# Nanobody mutants against a Chloroflexota tetratricopeptide repeat protein

The target is a tetratricopeptide repeat protein from Chloroflexota, possibly a single domain of it.

Target sequence: MYDSNLTHEEREKFIRLCQAAQASVRAGNLTEARLYYRVAVQLHPYSSSVWLALAKIASTVADQQVALENVLSINPRHPEARQLLADLMTSGGSSPA

Starting nanobody (VHH), numbered sequentially along the chain: QVQLVESGGGLVQAGGSLRLSCAASERTPVILAMGWFRQAPGKEREFVAAIYWTTGRTDYADSVKGRFTISRDNNKNTISLQMNSLKPEDTAVYYCAAIRFSYDTRKAEEYEHWGQGTQVTVSS

Structure prediction before any mutation:
Amino acid sequence: MYDSNLTHEEREKFIRLCQAAQASVRAGNLTEARLYYRVAVQLHPYSSSVWLALAKIASTVADQQVALENVLSINPRHPEARQLLADLMTSGGSSPA
Amino acid sequence: QVQLVESGGGLVQAGGSLRLSCAASERTPVILAMGWFRQAPGKEREFVAAIYWTTGRTDYADSVKGRFTISRDNNKNTISLQMNSLKPEDTAVYYCAAIRFSYDTRKAEEYEHWGQGTQVTVSS
Repeated sequence: MYDSNLTHEEREKFIRLCQAAQASVRAGNLTEARLYYRVAVQLHPYSSSVWLALAKIASTVADQQVALENVLSINPRHPEARQLLADLMTSGGSSPA
Repeated sequence: QVQLVESGGGLVQAGGSLRLSCAASERTPVILAMGWFRQAPGKEREFVAAIYWTTGRTDYADSVKGRFTISRDNNKNTISLQMNSLKPEDTAVYYCAAIRFSYDTRKAEEYEHWGQGTQVTVSS
């Protein structure tokens, strides 16, 4: 089963971690943001939105590719993740604007 | 619980070839990747190759690139490792592994499920 039953406490913690990660991104502290998101996906590993957020702030192309593979394992037809991964495979860099 | 079973190990002369197989006993609903690791005596388990289940993208350790090919059966929870141009330094126990999510598919500690291993011995 791909759906885990989060307890109320786990769900609250997941939300707080995602909010802290988002605040860290807004503050430009990407190392801290990645730390918050990584703890969040340990609670809810099938969150394609958090894996995609990790992909967008990844510090290396290799880390970005792995995060996108996680998105696609959860949602194989995810349009943004498919496009981003395809762009990395052809350009070796960031996606086109 | 997923159980992984490796087969195809053995003794081969340097320059020879072997093909390893790994079958999962149960389907898992979501798999990020399956891969191969190896461990020589007195050494840490090291990454050999991985294949991402949804995209089919492959990843190889530098030491085996060009000599080893990982593949999967499209309709089965089975992967294979074709090992060509074998060298004595390839001698190790080879482990199949599977993971449902990961930050780094080259790190053994990220993998959740492991086979019991199959011995590959490459003689001079």

All structures and effects on binding described here are computational predictions, not measurements.

## The aromatic residues of CDR3 and CDR2

The first mutant changes the binder's phenylalanine 101 to threonine and tyrosine 103 to leucine, both in CDR3. Phe101 rests on the target's Pro45 and Trp51, while Tyr103 lies against target Arg38, Val41 and Trp51 and hydrogen bonds to the Arg38 backbone. These changes sharply decrease the predicted affinity. No reliable complex emerges, plausibly because losing both rings leaves this largely nonpolar patch poorly covered. The starting sequence remains the working design.

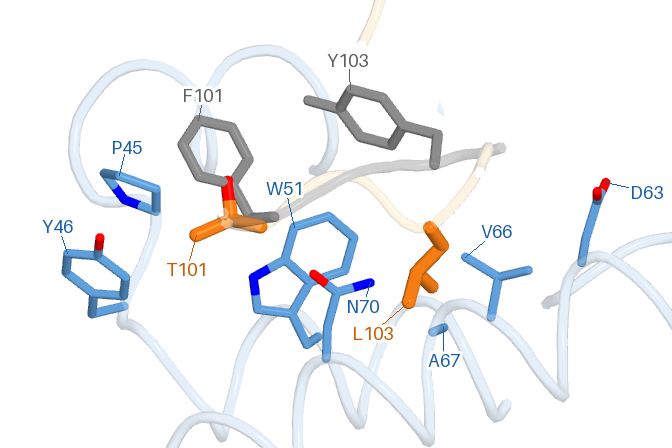
Positions 101 (threonine) and 103 (leucine), overlaid on the earlier pose near Pro45 and Trp51, with old side chains gray, new ones orange and target residues blue. Only one of the repeated predictions is pictured each time, with dashes for its possible hydrogen bonds; a bond that most other predictions lack is treated as absent in the text.

In CDR2, the next mutant takes tyrosine 52 to arginine and arginine 57 to histidine. Tyr52 contacts the target's Glu69, and Arg57 forms a salt bridge with that glutamate while touching target Gln65 and Met89. Predicted binding gets much worse, and the binder cannot be placed with confidence. Moving the positive charge to position 52 apparently does not make up for what is removed.

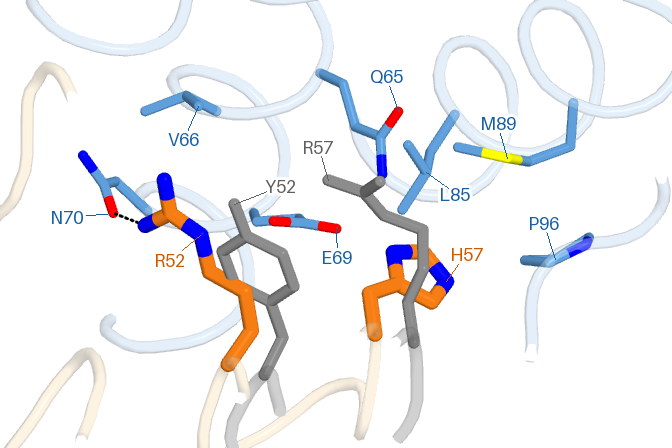
Arginine at 52 and histidine at 57, with target Gln65, Glu69 and Met89.

Tyrosine 52 to phenylalanine is paired with arginine 100 to serine. Tyr52 sits against target Glu69, whereas Arg100 of CDR3 only grazes target Tyr46 and Ser73. The pair is expected to make the nanobody bind far worse. With no dependable structure, the loss could reflect either the missing tyrosine hydroxyl or a role for Arg100 in shaping its loop.

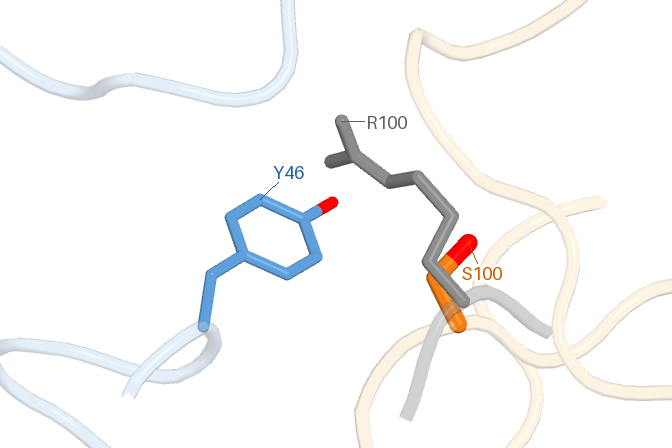
Serine replacing arginine 100, overlaid on the earlier pose near target Tyr46.

Another mutant combines isoleucine 31 to valine, at a CDR1 position that brushes target Ser73, with tyrosine 52 to arginine, against target Glu69. Introducing them gives a steep decline in computed binding and an uncertain pose. Because the valine is a conservative change at a marginal contact, suspicion falls on the loss of Tyr52, although that is not isolated.

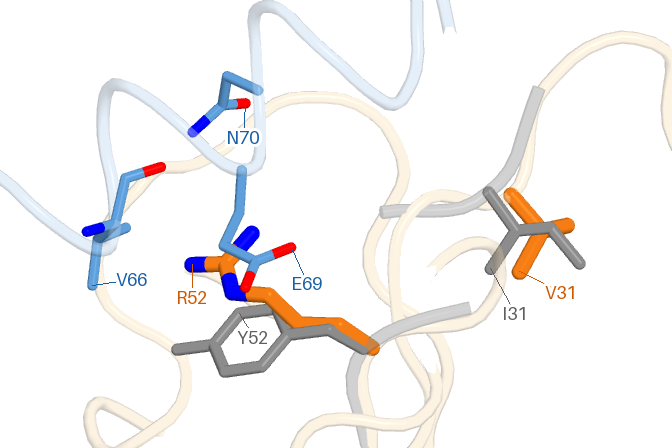
Valine at 31 and arginine at 52, overlaid on the earlier pose near target Val66, Glu69 and Asn70.

## The target's Met89 and Trp51 patches

Arginine 57 to tyrosine is tested with serine 102 to glycine. Arg57 pairs with target Glu69 and touches target Gln65 and Met89, and the backbone of Ser102 hydrogen bonds to target Asn70. The predicted verdict is an improvement in binding. Tyr57 gives up the salt bridge and settles on the target's Leu85 and Met89, while Gly102 keeps the backbone bond. The ring may suit those hydrophobic side chains, or glycine may relax CDR3. Both mutations enter the working design.

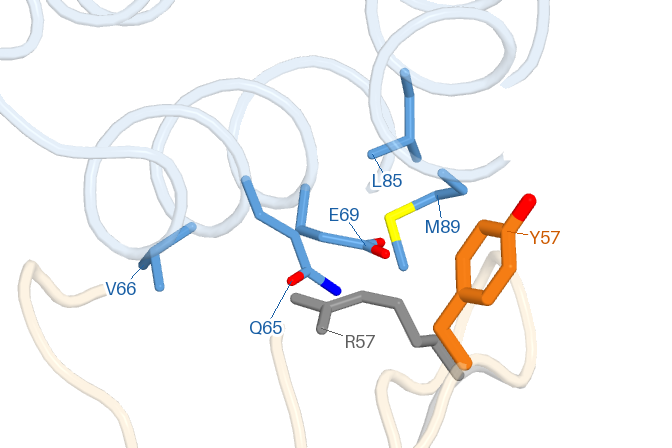
Tyrosine replacing arginine 57, with target Glu69, Leu85 and Met89.

The following mutant changes leucine 32 to isoleucine and tyrosine 57 to phenylalanine. Leu32 of CDR1 lies on target Glu69 and Asn70, and Tyr57 on target Leu85 and Met89. These changes greatly decrease the modelled affinity, leaving no trustworthy pose. Isoleucine branches closer to the backbone and may fit poorly against the target helix, but the lost hydroxyl at 57 could also matter.

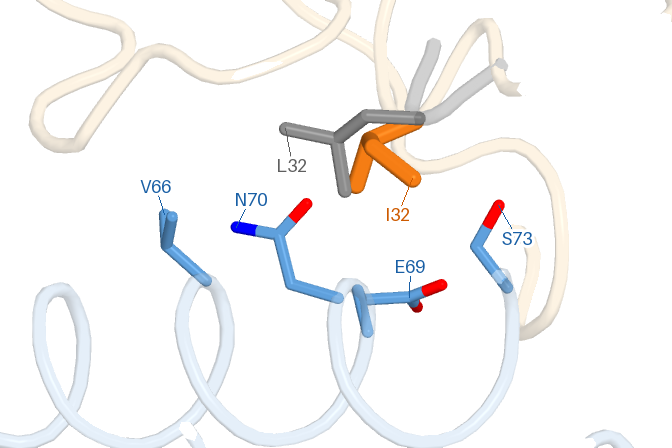
Isoleucine replacing leucine 32, with target Glu69, Asn70 and Ser73.

Back in CDR3, phenylalanine 101 to tryptophan accompanies threonine 105 to leucine. Phe101 covers target Pro45 and Trp51, and Thr105 has no stable contact with the target. Here predicted binding gets better. Trp101 keeps the old partners and extends to target Val41, Gln42 and Tyr46, whereas Leu105 just reaches target Val66. Fuller coverage by the larger indole ring is the likelier explanation, though the mutations are not separated. Both are carried into the working design.

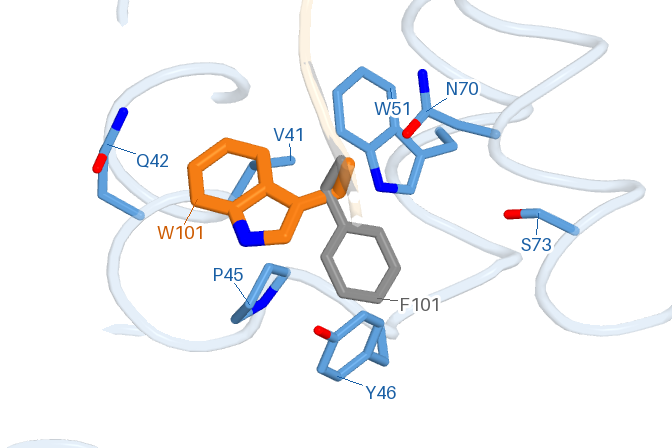
Tryptophan replacing phenylalanine 101, with target Val41, Gln42, Pro45, Tyr46 and Trp51.

## Flanking contacts across the three loops

Valine 30 to threonine is combined with threonine 55 to serine. Val30 of CDR1 touches target Tyr46 and Ser73, and Thr55 of CDR2 both leans on and hydrogen bonds to target Glu69. The mutant is predicted to bind about as well as the working design, which stays unchanged. Thr30 keeps valine's partners, Ser55 retains the hydrogen bond without the packing, and the binder's Tyr57 picks up target Ser95 and Pro96. Preserving the branched shape at 30 and the hydroxyl at 55 seems sufficient.

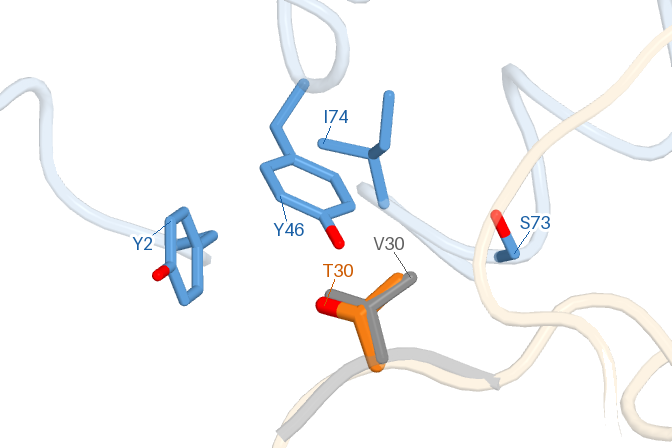
Threonine replacing valine 30, with target Tyr46 and Ser73.

Next come tyrosine 103 to threonine and aspartate 104 to asparagine. Tyr103 bonds to the backbone of target Arg38 and rests on that residue and target Trp51, while Asp104 skims target Val66. The result is no real shift in computed binding, and neither mutation is kept. Thr103 touches only Trp51, and Asn104 still skims Val66. The binder's Tyr52 gains Val66 as Trp101 loses target Val41. The bond to Arg38 thus appears dispensable in this background.

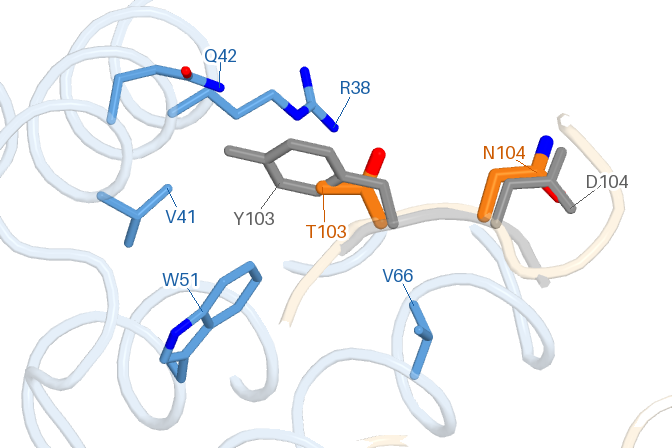
Threonine at 103 and asparagine at 104, with target Arg38, Trp51 and Val66.

A further mutant takes tyrosine 57 to leucine and arginine 100 to serine. Tyr57 covers target Leu85 and Met89, and Arg100 lightly touches target Tyr46. The modelled verdict is impaired binding. Leu57 reaches the same partners and Ser100 grazes target Tyr46 and Ser73, so the contacts do not explain the decline.

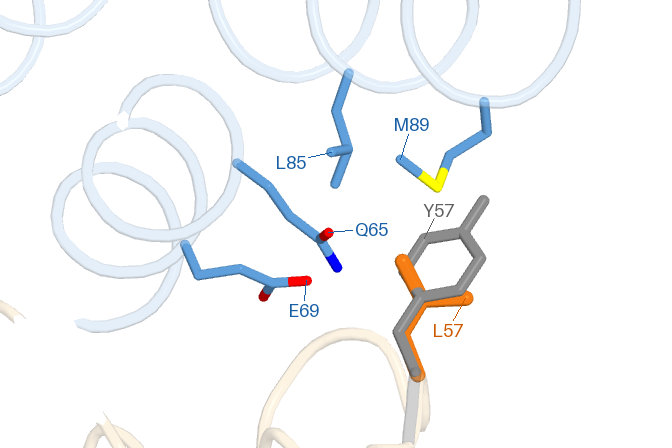
Leucine replacing tyrosine 57, with target Leu85 and Met89.

Proline 29 to leucine joins tyrosine 103 to leucine. Pro29 of CDR1 meets the target's Tyr2, and Tyr103 engages target Arg38 and Trp51. The changes leave the predicted affinity essentially unaltered and are not adopted. Leu29 makes no lasting contact, and Leu103 keeps both partners without the hydrogen bond. Again binder Tyr52 gains target Val66 and Trp101 loses target Val41. Tolerance of Leu103 suggests that Thr101 is the main problem in the first mutant, although the backgrounds differ.

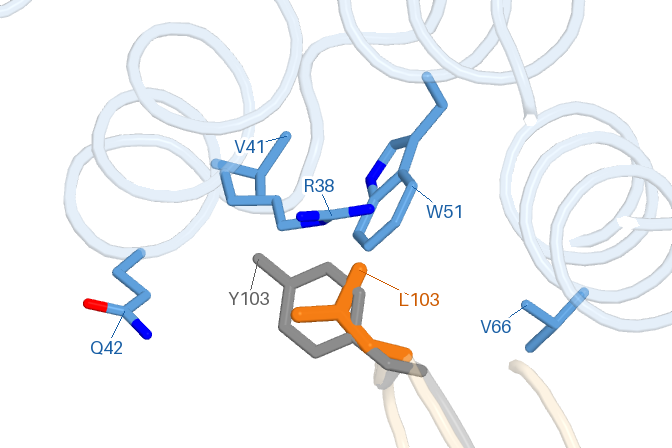
Leucine replacing tyrosine 103, with target Arg38, Val41 and Trp51.

Valine 30 to proline is made together with glycine 102 to asparagine. Val30 lies on target Tyr46 and Ser73, and Gly102 makes the backbone bond to target Asn70. Expected binding gets far worse. Pro30 leaves its position's former partners for target Tyr2, Asn102 keeps the bond, and target Val41 passes from the binder's Trp101 to Tyr103. Proline may distort CDR1, or a side chain at 102 may disturb CDR3.

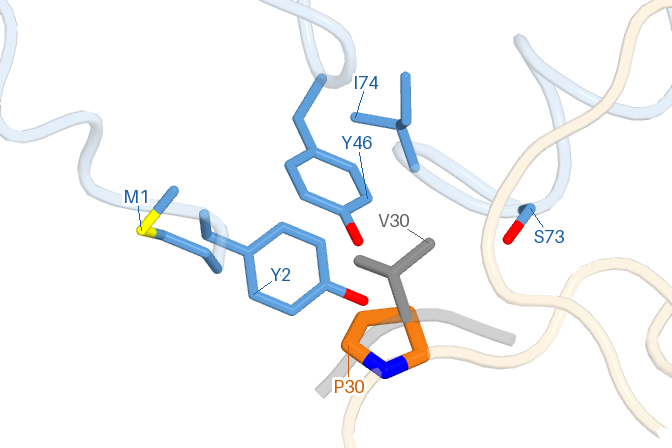
Proline replacing valine 30, with target Tyr2, Tyr46 and Ser73.

## Around the target's Glu69 helix

Tyrosine 52 to glutamine is coupled with leucine 105 to glutamate. Tyr52 now rests on target Gln65 and Glu69, and Leu105 lies at the edge of target Val66. The pair makes the nanobody a much poorer binder in the prediction, with no convincing pose. This fits a need for tyrosine at 52, though a new negative charge near Val66 could also be unfavorable.

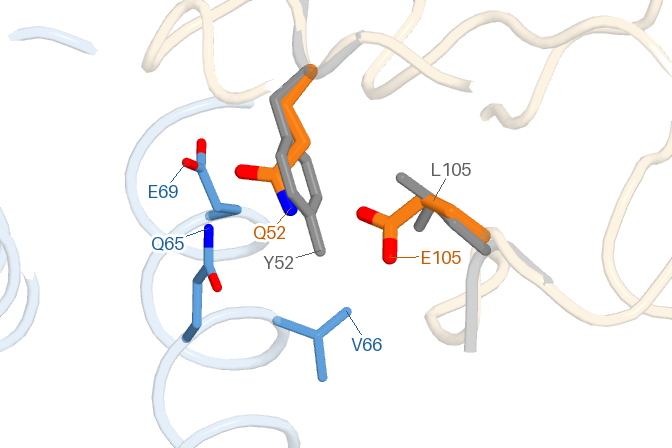
Glutamine at 52 and glutamate at 105, overlaid on the earlier pose near target Gln65, Val66 and Glu69.

Leucine 32 to lysine is tried with threonine 54 to tryptophan. Leu32 contacts target Glu69 and Asn70, and Thr54 of CDR2 sits against target Leu72 and Pro76. Introducing them brings a large decline in predicted binding, and the placement becomes unreliable. Lysine may be costly to bury even beside a glutamate, and tryptophan may be too bulky for threonine's space.

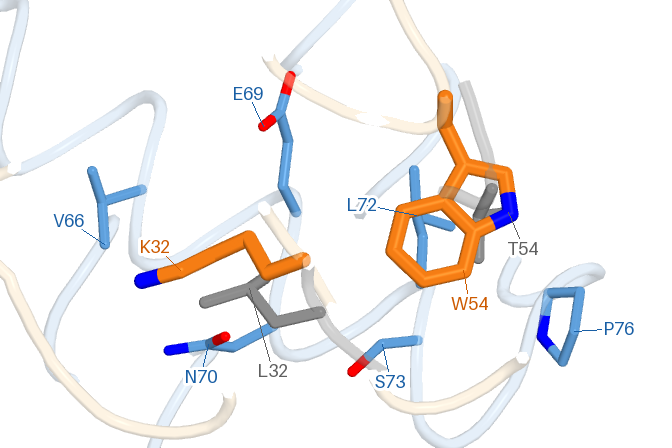
Lysine at 32 and tryptophan at 54, with target Glu69, Asn70, Leu72 and Pro76.

Tyrosine 57 to arginine and glycine 102 to serine restore the starting residues at these positions. Tyr57 touches target Leu85 and Met89, and Gly102 bonds to target Asn70. The computed verdict is weaker binding. Ser102 keeps the backbone bond, and Arg57 lies on Leu85 and Met89 without regaining its salt bridge. The advantage of Tyr57 with Gly102 therefore seems to persist alongside Trp101 and Leu105.

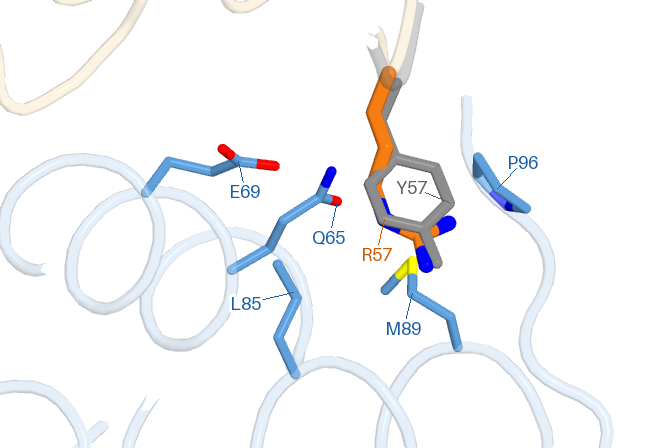
Arginine replacing tyrosine 57, with target Glu69, Leu85 and Met89.

Within CDR2, threonine 55 to arginine accompanies tyrosine 57 to threonine. Thr55 hydrogen bonds to target Glu69, and Tyr57 covers target Leu85 and Met89. These changes strongly decrease the expected affinity. Arg55 turns to Leu85 and loses the bond, Thr57 only brushes target Gln65 and Glu69, and the binder's Thr54 loses target Pro76. The loop appears to forfeit both a polar anchor and hydrophobic coverage.

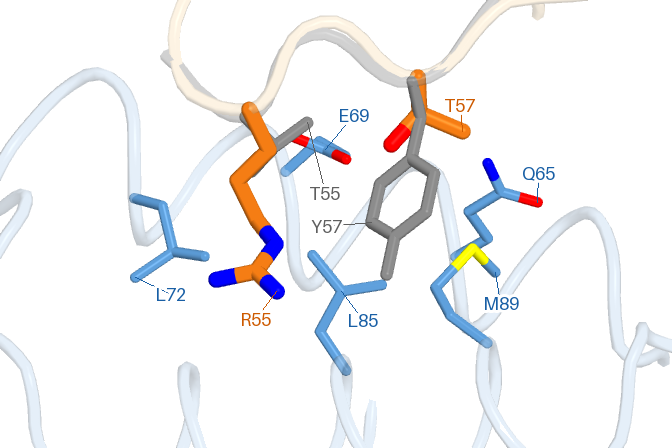
Arginine at 55 and threonine at 57, with target Gln65, Glu69, Leu85 and Met89.

Valine 30 to asparagine is paired with threonine 54 to phenylalanine. Val30 contacts target Tyr46 and Ser73, and Thr54 target Leu72 and Pro76. Modelled binding gets much worse, with no well-defined complex. A large ring at 54 may again crowd the interface, although asparagine also removes the branched shape that valine and threonine share at 30.

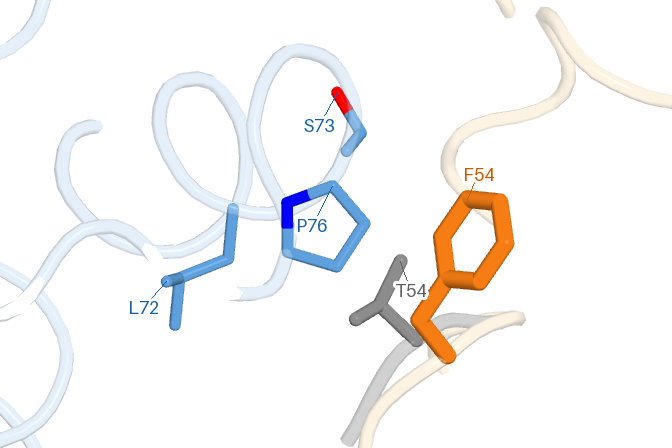
Phenylalanine replacing threonine 54, overlaid on the earlier pose near target Leu72, Ser73 and Pro76.

## The interface as a whole

The best design carries arginine 57 to tyrosine, phenylalanine 101 to tryptophan, serine 102 to glycine and threonine 105 to leucine. It has a confidently modelled interface and is predicted to bind far better than the starting nanobody.

Final sequence: QVQLVESGGGLVQAGGSLRLSCAASERTPVILAMGWFRQAPGKEREFVAAIYWTTGYTDYADSVKGRFTISRDNNKNTISLQMNSLKPEDTAVYYCAAIRWGYDLRKAEEYEHWGQGTQVTVSS

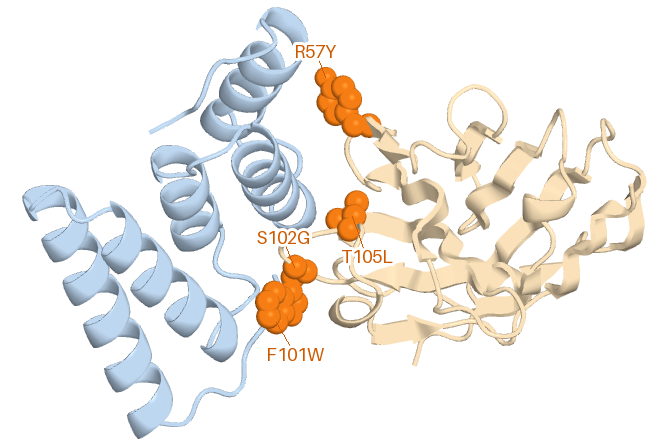
The whole final complex, with the target pale blue, the binder pale orange and side chains that differ from the start as orange spheres.

The predictions favor a large aromatic residue at binder position 101, spanning the target's Val41, Gln42, Pro45, Tyr46 and Trp51, and tyrosine at 57 over target Leu85 and Met89. Between these patches, they favor binder Tyr52 and Leu32 against target Glu69, a small hydroxyl side chain at 55 bonding to that glutamate, and glycine at 102 with its backbone bonded to target Asn70. Compact branched residues suit position 30, against target Tyr46 and Ser73, and position 54, against target Leu72 and Pro76. Binder positions 29, 103 and 104 look more permissive.

Since every mutation is tested with a partner, these preferences remain inferences. The predictions argue against replacing Tyr52 or Leu32, shrinking 57 or 101, placing proline or asparagine at 30, and putting bulky rings at 54. They also give no support to surrounding the target's Glu69 with positive charge, as every mutant that introduces arginine or lysine at binder position 32, 52, 55 or 57 is predicted to bind worse.